Substitutions in a minibinder directed at succinate dehydrogenase assembly factor 2

A tryptophan, sharing a helix with a phenylalanine and a tyrosine, marked the binding site on mitochondrial succinate dehydrogenase assembly factor 2 from Eumetazoa. Beside this aromatic patch lay a short loop bearing a valine and a helix rich in charged residues. The starting design was a helical minibinder of 90 residues.

Target sequence: MPENGPNPYIERPNEGITEKRARLLYQSRKRGMSENGLILSTFAAKYLSSFDKDQLVLYDKLINIPSNDWDLFYWATGVKETPSEFQNEIMELLKKHVKNEAKETRYRQPDLY

Starting binder sequence: EMRRKRREIRRRIERGEIRSYEELRDAVFEVFGLSEEDKRKLRRMVDAFMNDDKGEIRRVANEVEGRERQERLLHIFIAMILLLQELARQ

Co-folded model of the target and the binder:
């Protein structure tokens, strides 16, 4: 099922932090292989292991509540204003992630490794 | 249509045929068939994004007449940002 369907956020009873992290990693990889590209896949690879439970909940809501595939990118790129319900530290990390990846390519910085 | 064109450019990146921002920009201009006016707008939006100038991104979008044309240009802008991320991973 596409993550951007019309269904509201559904709380998952009895899901511990380890299970939630694994599920969100899977969901991020699946959406990152869709028409929206690799942004969620690379973001999850970089940050999910360091997220505490509250951060995982914020990320869970961010990727599972919006029904329009493009809304996440509209907000992350600044094309549209981020709704107040998603104005949080996870959205700020996503904005930074998108910008930093684009800047590296634009200025052709050498690969440090 | 958008997905197909983005995937075409992504394959060029994966094959090493596009290796710089300028080559990517030119491929986007060509594959999406942008008018000179829309090329200029796209460059302005990308520059504004790089400088964290959200006001300028929205101003450029509002200069586009017609909702359908505006949405197309915004989708191309987002596709270009996603392709820049792909290029960085190469």

Every structure described here, and every gain, loss or lack of change, was a computational estimate rather than a measurement. Each mutant was built from, and compared with, the current lead, initially the starting design. Substituted residues always belonged to the binder, and the residues they touched to the target.

1. Met50Leu altered a helix 3 residue that lay against the target's Ala102, Lys103 and Arg106. Predicted affinity was essentially unchanged, and the starting design was kept. Leucine reached the same partners, suggesting that either hydrophobic side chain could cover the alanine and the aliphatic stems of its basic neighbours.

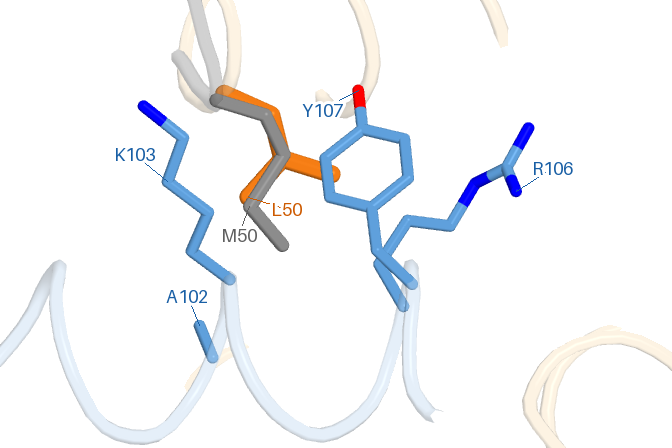
Met50Leu beside target Ala102, Lys103, Arg106 and Tyr107, with the old side chain in gray, the new one in orange and target residues in blue. These views use one predicted model apiece and draw its polar contacts as dashes; some don't hold up in repeat predictions, and the text doesn't count them.

2. Arg58Asn/Phe77Asp replaced a helix 4 arginine, which hydrogen-bonded to the backbone of target Gly78 and touched Glu81, and a helix 5 phenylalanine resting on Val79. The mutant scored far below the current lead, and no reliable complex was modelled. Asparagine may have been too short to reach the loop, and a carboxylate would suit a valine surface poorly, but the two effects could not be separated.

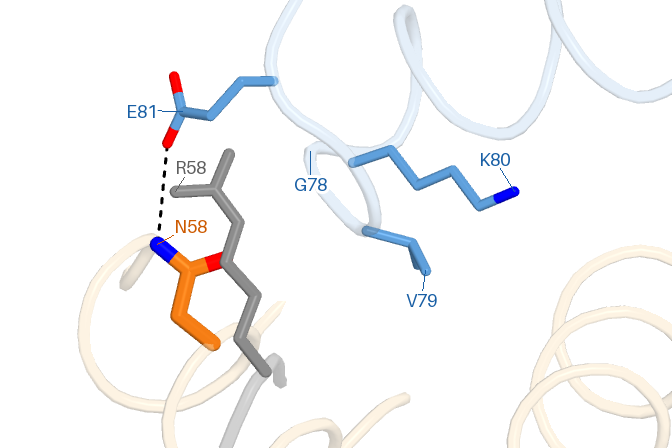
Arg58Asn with target Gly78, Val79, Lys80 and Glu81.

3. In Val46Gln/Lys54Tyr, the helix 3 valine had only grazed target Arg106, while the helix 4 lysine had touched Gly78 and sat near the like charge of Lys95. The pair was expected neither to help nor to hurt, and was not retained. Gln46 remained peripheral and Tyr54 still met Gly78. Removing the possible repulsion brought no evident net benefit.

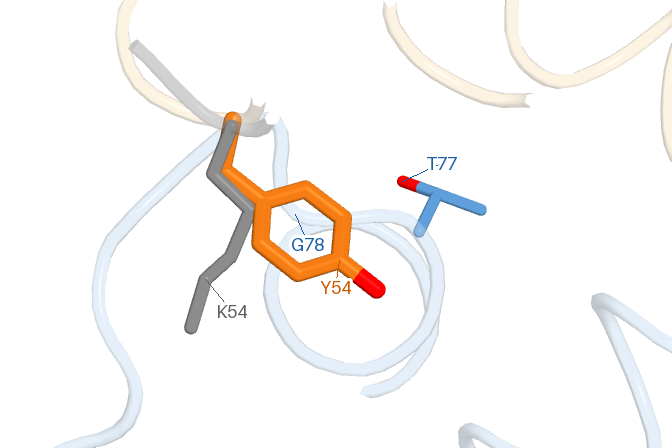
Lys54Tyr with target Thr77 and Gly78.

4. Leu82Ile/Glu86Gln/Ala88Asn fell entirely within helix 5. Leu82 had contacted target Asn36, Ile39 and Phe73, Glu86 had brushed Leu38, and the Ala88 backbone had hydrogen-bonded to Thr105. Predicted affinity rose, and this mutant became the current lead. Ile82 kept only Asn36 and Gln86 stayed marginal, but Asn88 bonded to the backbone of Glu101 and Ala102 and lay against Glu104. Binder Gln85 also gained a hydrogen bond to Glu101. These polar contacts offered a plausible explanation, although no substitution was tested alone.

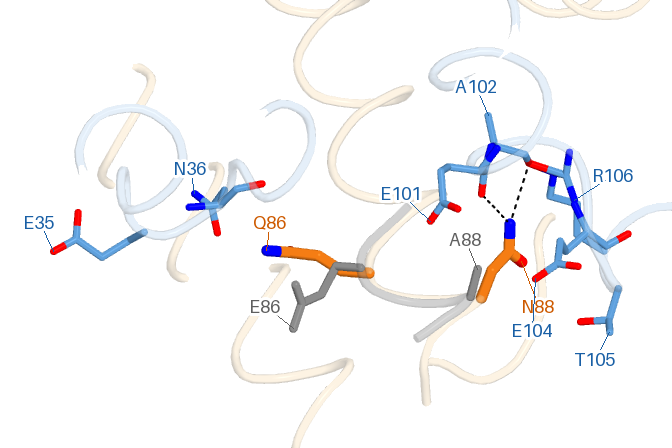
Ala88Asn and Glu86Gln with target Glu35, Asn36, Glu101, Ala102, Glu104, Thr105 and Arg106.

5. Phe49Gln/Gln86Glu exchanged the helix 3 ring lying on target Thr77, Val98 and Lys99, together with a helix 5 glutamine at the edge of the interface. It was predicted to diminish binding severely, and yielded no dependable pose. Since the starting design had accommodated Glu86, the likelier cause was a polar amide on a largely nonpolar patch.

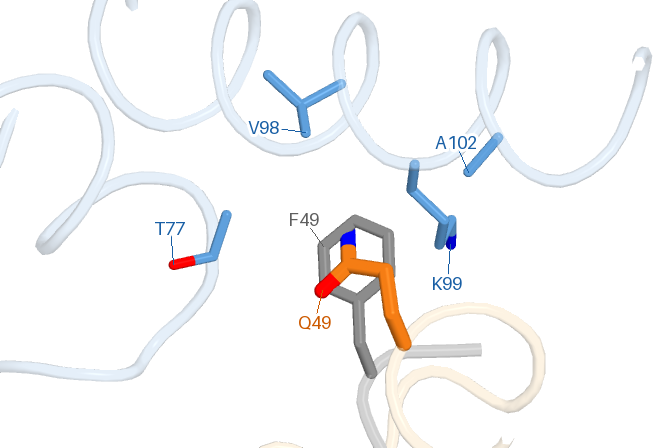
Phe49Gln with target Thr77, Val98, Lys99 and Ala102.

6. Phe49Leu/Met50Leu changed the same phenylalanine and the adjacent methionine, which now touched target Ala102 and Lys103. The mutant scored above the current lead and replaced it. Leu49 contacted only Thr77, Leu50 added Arg106, and binder Ile78 gained Thr77, although His75 lost its bond to target Tyr74. A smaller hydrophobe at 49 may have let the helices settle better. The earlier neutrality of Met50Leu pointed that way, but came from a different background.

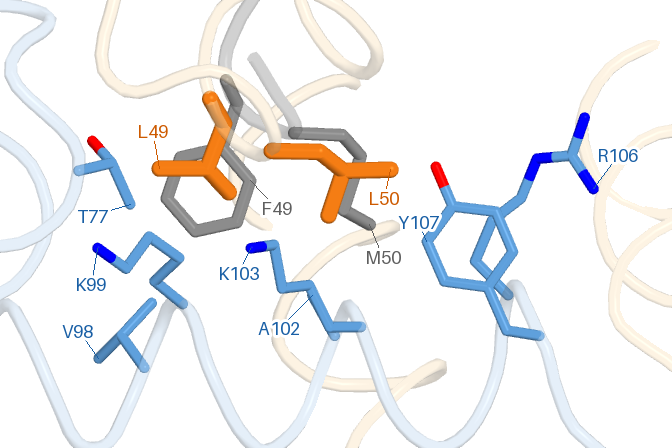
Met50Leu and Phe49Leu with target Thr77, Val98, Lys99, Ala102, Lys103, Arg106 and Tyr107.

7. Leu74Tyr/Ile82Thr involved two helix 5 residues, which had rested on target Val79 and Phe73, respectively. Predicted affinity fell, and the pair was discarded. The new tyrosine kept Val79 and reached the target's own Tyr74, whereas Thr82 left Phe73 for Asn36, Gly37 and Ile39. Binder Leu49 also lost Thr77. Weaker hydrophobic cover at these sites may have outweighed the additions.

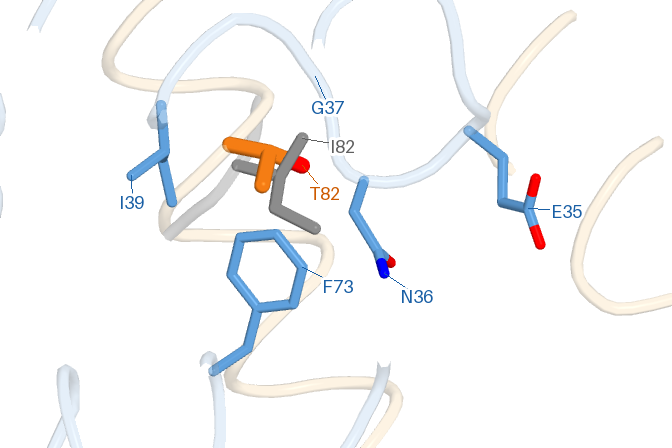
Ile82Thr with target Glu35, Asn36, Gly37, Ile39 and Phe73.

8. Asp52Glu/Gln85Thr modified a loop aspartate salt-bridged to target Lys99 and a helix 5 glutamine that touched Leu38, Ile39 and Glu101 while hydrogen-bonding to Thr42. The combination was predicted to boost binding and was carried forward. Glu52 preserved the salt bridge, and Thr85 preserved the packing without the Thr42 bond. Longer reach at 52 or a compact, branched residue at 85 might have helped, though the contacts showed no clear gain.

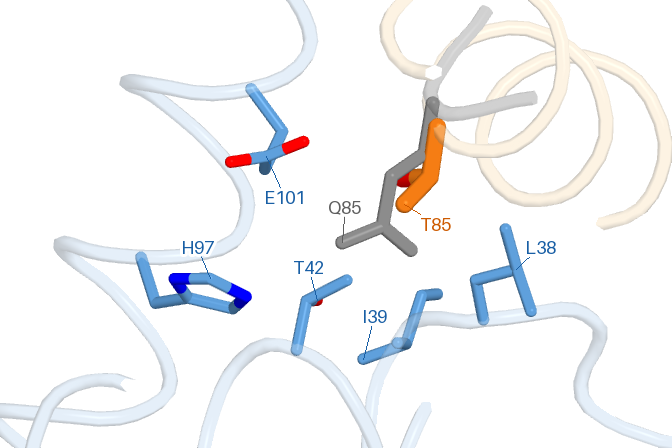
Gln85Thr with target Leu38, Ile39, Thr42, His97 and Glu101.

9. Glu52Asp/Gln86Glu/Asn88Ala restored three starting residues. Glu52 had paired with target Lys99, Gln86 had skimmed Leu38, and Asn88 had hydrogen-bonded to Glu101, Glu104 and Arg108. The reversion was expected to hurt and was set aside. Asp52 kept the salt bridge and Glu86 leaned on Leu38, but Ala88 could hydrogen-bond only through its backbone, to Thr105 and Arg108. Loss of the amide's bonds probably contributed.

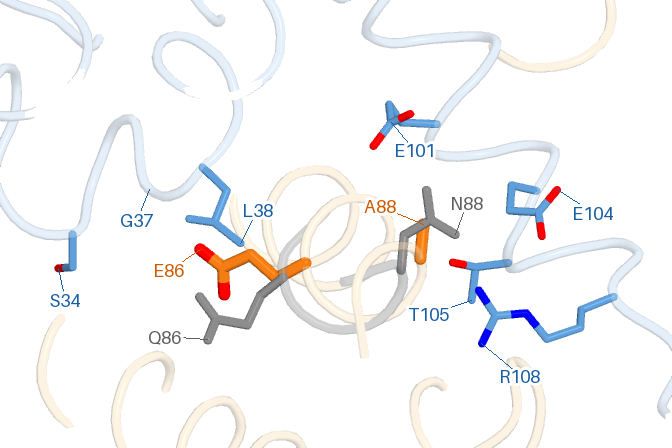
Asn88Ala and Gln86Glu with target Ser34, Gly37, Leu38, Glu101, Glu104, Thr105 and Arg108.

10. Ala79Pro/Arg89Lys, both in helix 5, replaced an alanine in slight contact with target Trp70 and an arginine that lay across Leu38 and Thr42 and formed a salt bridge with Glu101. Predicted affinity fell steeply, leaving no trustworthy model of the complex. Proline lacks the backbone NH that a helix needs, so distortion of this central binding helix seemed likelier than harm from the conservative lysine.

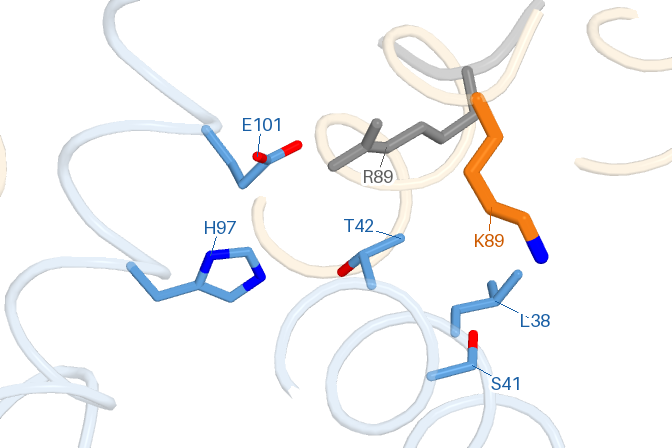
Arg89Lys with target Leu38, Ser41, Thr42, His97 and Glu101.

11. Leu49Ser/Leu50Ile/Arg58Val spanned helices 3 and 4. Leu49 had covered target Thr77, Leu50 had covered Ala102, Lys103 and Arg106, and Arg58 had bonded to the Gly78 backbone. This mutant scored far below the current lead. Ile50 kept those partners, but Ser49 scarcely reached the target, Val58 made no consistent contact, and binder Ile57 lost Val79. The hold on Thr77 and the following loop had apparently loosened from both sides.

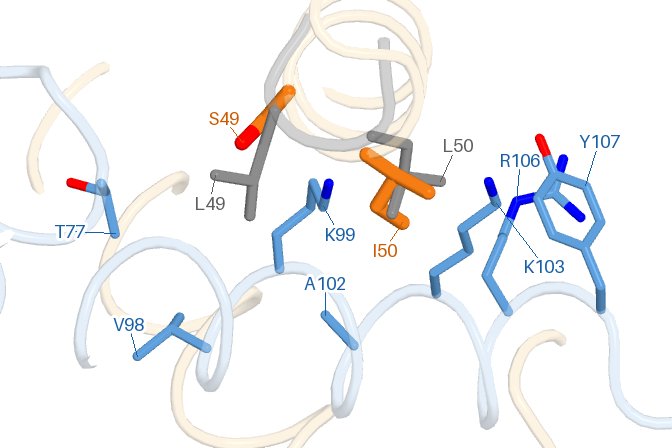
Leu50Ile and Leu49Ser with target Thr77, Val98, Lys99, Ala102, Lys103, Arg106 and Tyr107.

12. Leu50Phe/Glu52Asp enlarged the residue facing target Ala102, Lys103 and Arg106 and shortened the partner of Lys99. It was predicted to diminish binding greatly. Both new residues retained their predecessors' contacts, yet binder Ile81 lost Thr77 and Thr85 lost Leu38. The rigid ring may have displaced helix 5 indirectly, although a cost from the shorter acid could not be excluded.

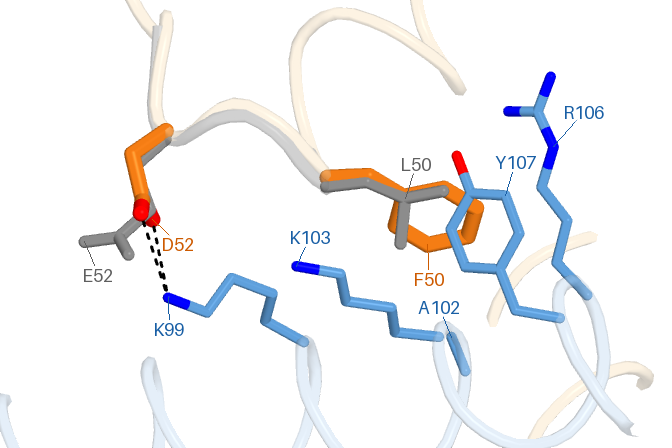
Leu50Phe and Glu52Asp with target Lys99, Ala102, Lys103, Arg106 and Tyr107.

13. Arg89Asn removed the helix 5 arginine that lay over target Leu38 and Thr42 and paired with Glu101. This single substitution was expected to help, and the mutant became the current lead. Asn89 made just a hydrogen bond to Glu101, while binder His75 lost Trp70 and Asn88 lost its bond to Glu104. The contacts did not account for the gain, though a short amide may have been cheaper to immobilize than a long, flexible cation.

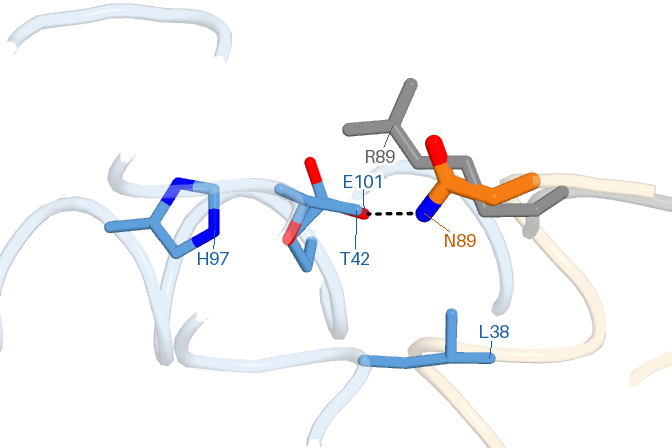
Arg89Asn with target Leu38, Thr42, His97 and Glu101.

14. Phe77Thr/Thr85Ser reduced two helix 5 side chains, the first lying on target Val79 and the second on Leu38, Ile39 and Glu101. A large fall in predicted affinity followed. The new threonine had no stable partner, Ser85 kept only Glu101, and binder Leu49 and Ile57 lost their packing. New polar contacts from binder Asp47 to Arg106 and Tyr107 apparently could not compensate for the missing nonpolar surface.

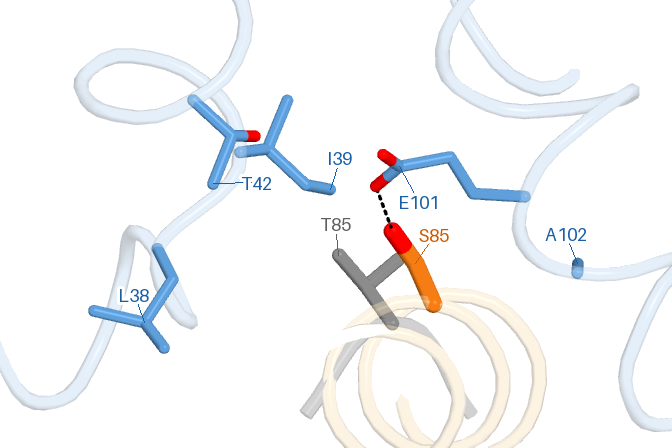
Thr85Ser with target Leu38, Ile39, Thr42, Glu101 and Ala102.

15. Asn88Tyr/Asn89His placed rings at the end of helix 5, where both asparagines had hydrogen-bonded to target Glu101, and Asn88 also to Arg108 and, through its backbone, Thr105. The mutant scored below the current lead. His89 kept the Glu101 bond and added Thr42, but Tyr88 traded its side-chain bonds for packing. Binder Arg58 and His75 lost hydrogen bonds too. Small amides seemed better matched to this charged surface.

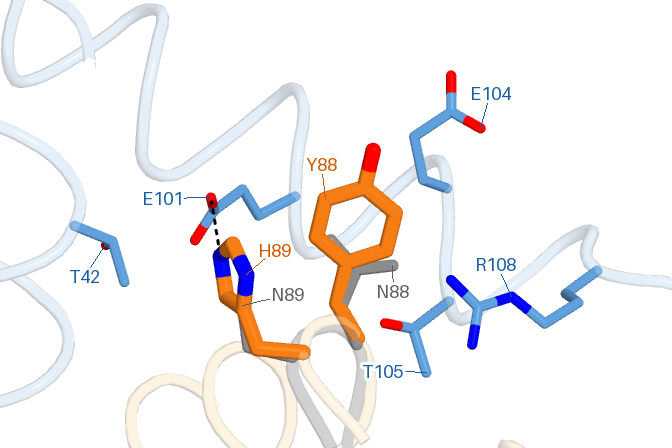
Asn88Tyr and Asn89His with target Thr42, Glu101, Glu104, Thr105 and Arg108.

16. Leu87Gln changed a helix 5 leucine that rested on target Thr105. On its own, it was predicted to diminish binding sharply. Gln87 still touched Thr105, but binder Tyr21 and Asn88 lost their contacts with that residue, and Thr85 lost Leu38. The leucine may therefore have supported the arrangement of its neighbours in a way a polar side chain could not.

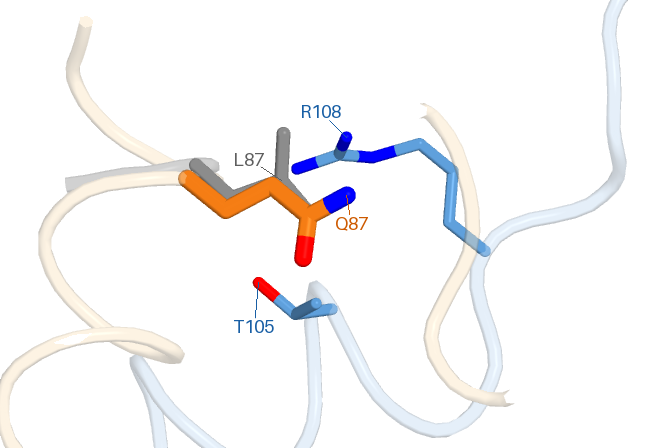
Leu87Gln with target Thr105 and Arg108.

17. Leu49Ser/Ile81Lys replaced residues of helices 3 and 5 that both lay against target Thr77. The pair was expected to hurt badly, and no credible pose emerged. A small hydroxyl and a probably buried charge would together have stripped much of the nonpolar cover from that threonine, though their separate costs were unknown.

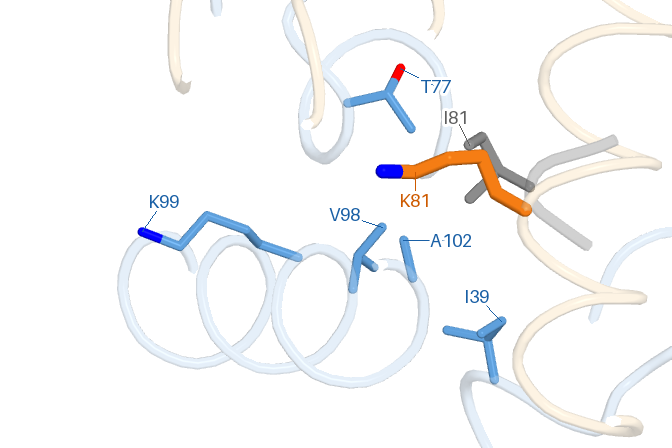
Ile81Lys with target Ile39, Thr77, Val98, Lys99 and Ala102.

18. Arg6Trp/Arg58Met/Ile81Glu affected helices 1, 4 and 5. Arg6 had hydrogen-bonded to target Ser34, Arg58 had bonded to the Gly78 backbone and touched the target's Glu81, and Ile81 had lain on Thr77. Predicted affinity fell drastically, and the complex could not be modelled with confidence. Methionine could not donate the arginine's hydrogen bond, and position 81 again carried a charge, but any of the substitutions might have been responsible.

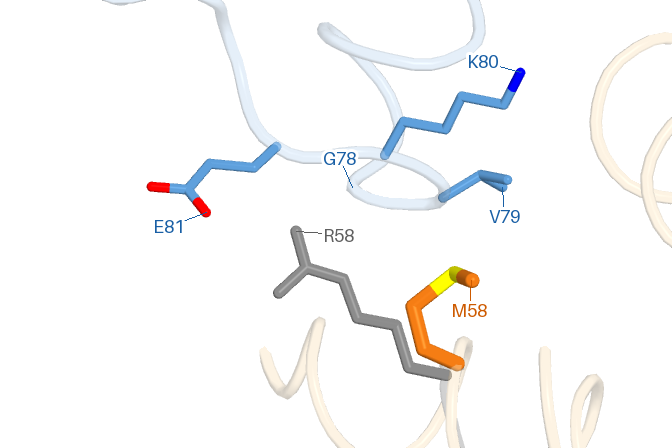
Arg58Met, laid onto the earlier design's pose, with target Gly78, Val79, Lys80 and Glu81.

The best design overall was mutant 13, which carried Phe49Leu/Met50Leu/Asp52Glu/Leu82Ile/Gln85Thr/Glu86Gln/Ala88Asn/Arg89Asn. It scored far above the starting design, and its interface was predicted with confidence.

Final binder sequence: EMRRKRREIRRRIERGEIRSYEELRDAVFEVFGLSEEDKRKLRRMVDALLNEDKGEIRRVANEVEGRERQERLLHIFIAMIILLTQLNNQ

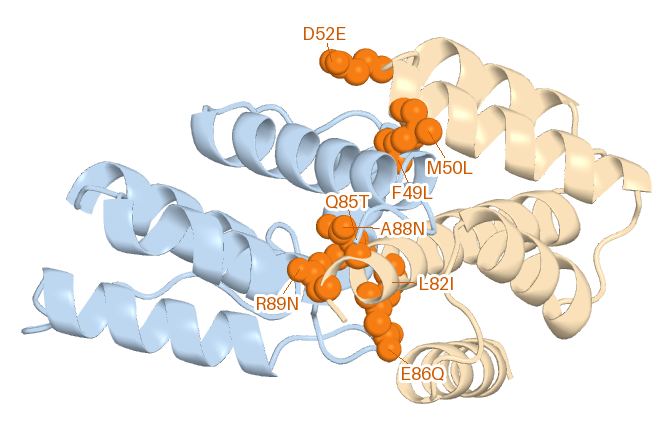
The whole final complex, with the target in pale blue, the binder in pale orange and side chains differing from the start as orange spheres.

The predictions favored a nonpolar centre carried mainly by helix 5. Binder Ile78, which was never varied, and Ile82 covered the target's aromatic patch. Leu49 and Ile81 met target Thr77, and Ile57, Leu74 and Phe77 surrounded Val79. Leucine suited positions 49 and 50, threonine at 85 fitted against target Leu38 and Ile39, and Leu87 lay on Thr105.

Around this centre, the models preferred specific polar partners: an arginine at 58 for the target's Gly78 backbone, a glutamate at 52 for Lys99, and asparagines at 88 and 89 near Glu101. They argued against polar or charged residues at 49, 77, 81 and 87, serine at 85, rings at 50 or 88, replacement of Arg58, and proline within helix 5. The most direct evidence supported asparagine over arginine at 89 and leucine over glutamine at 87, since the other preferences were inferred from combined substitutions.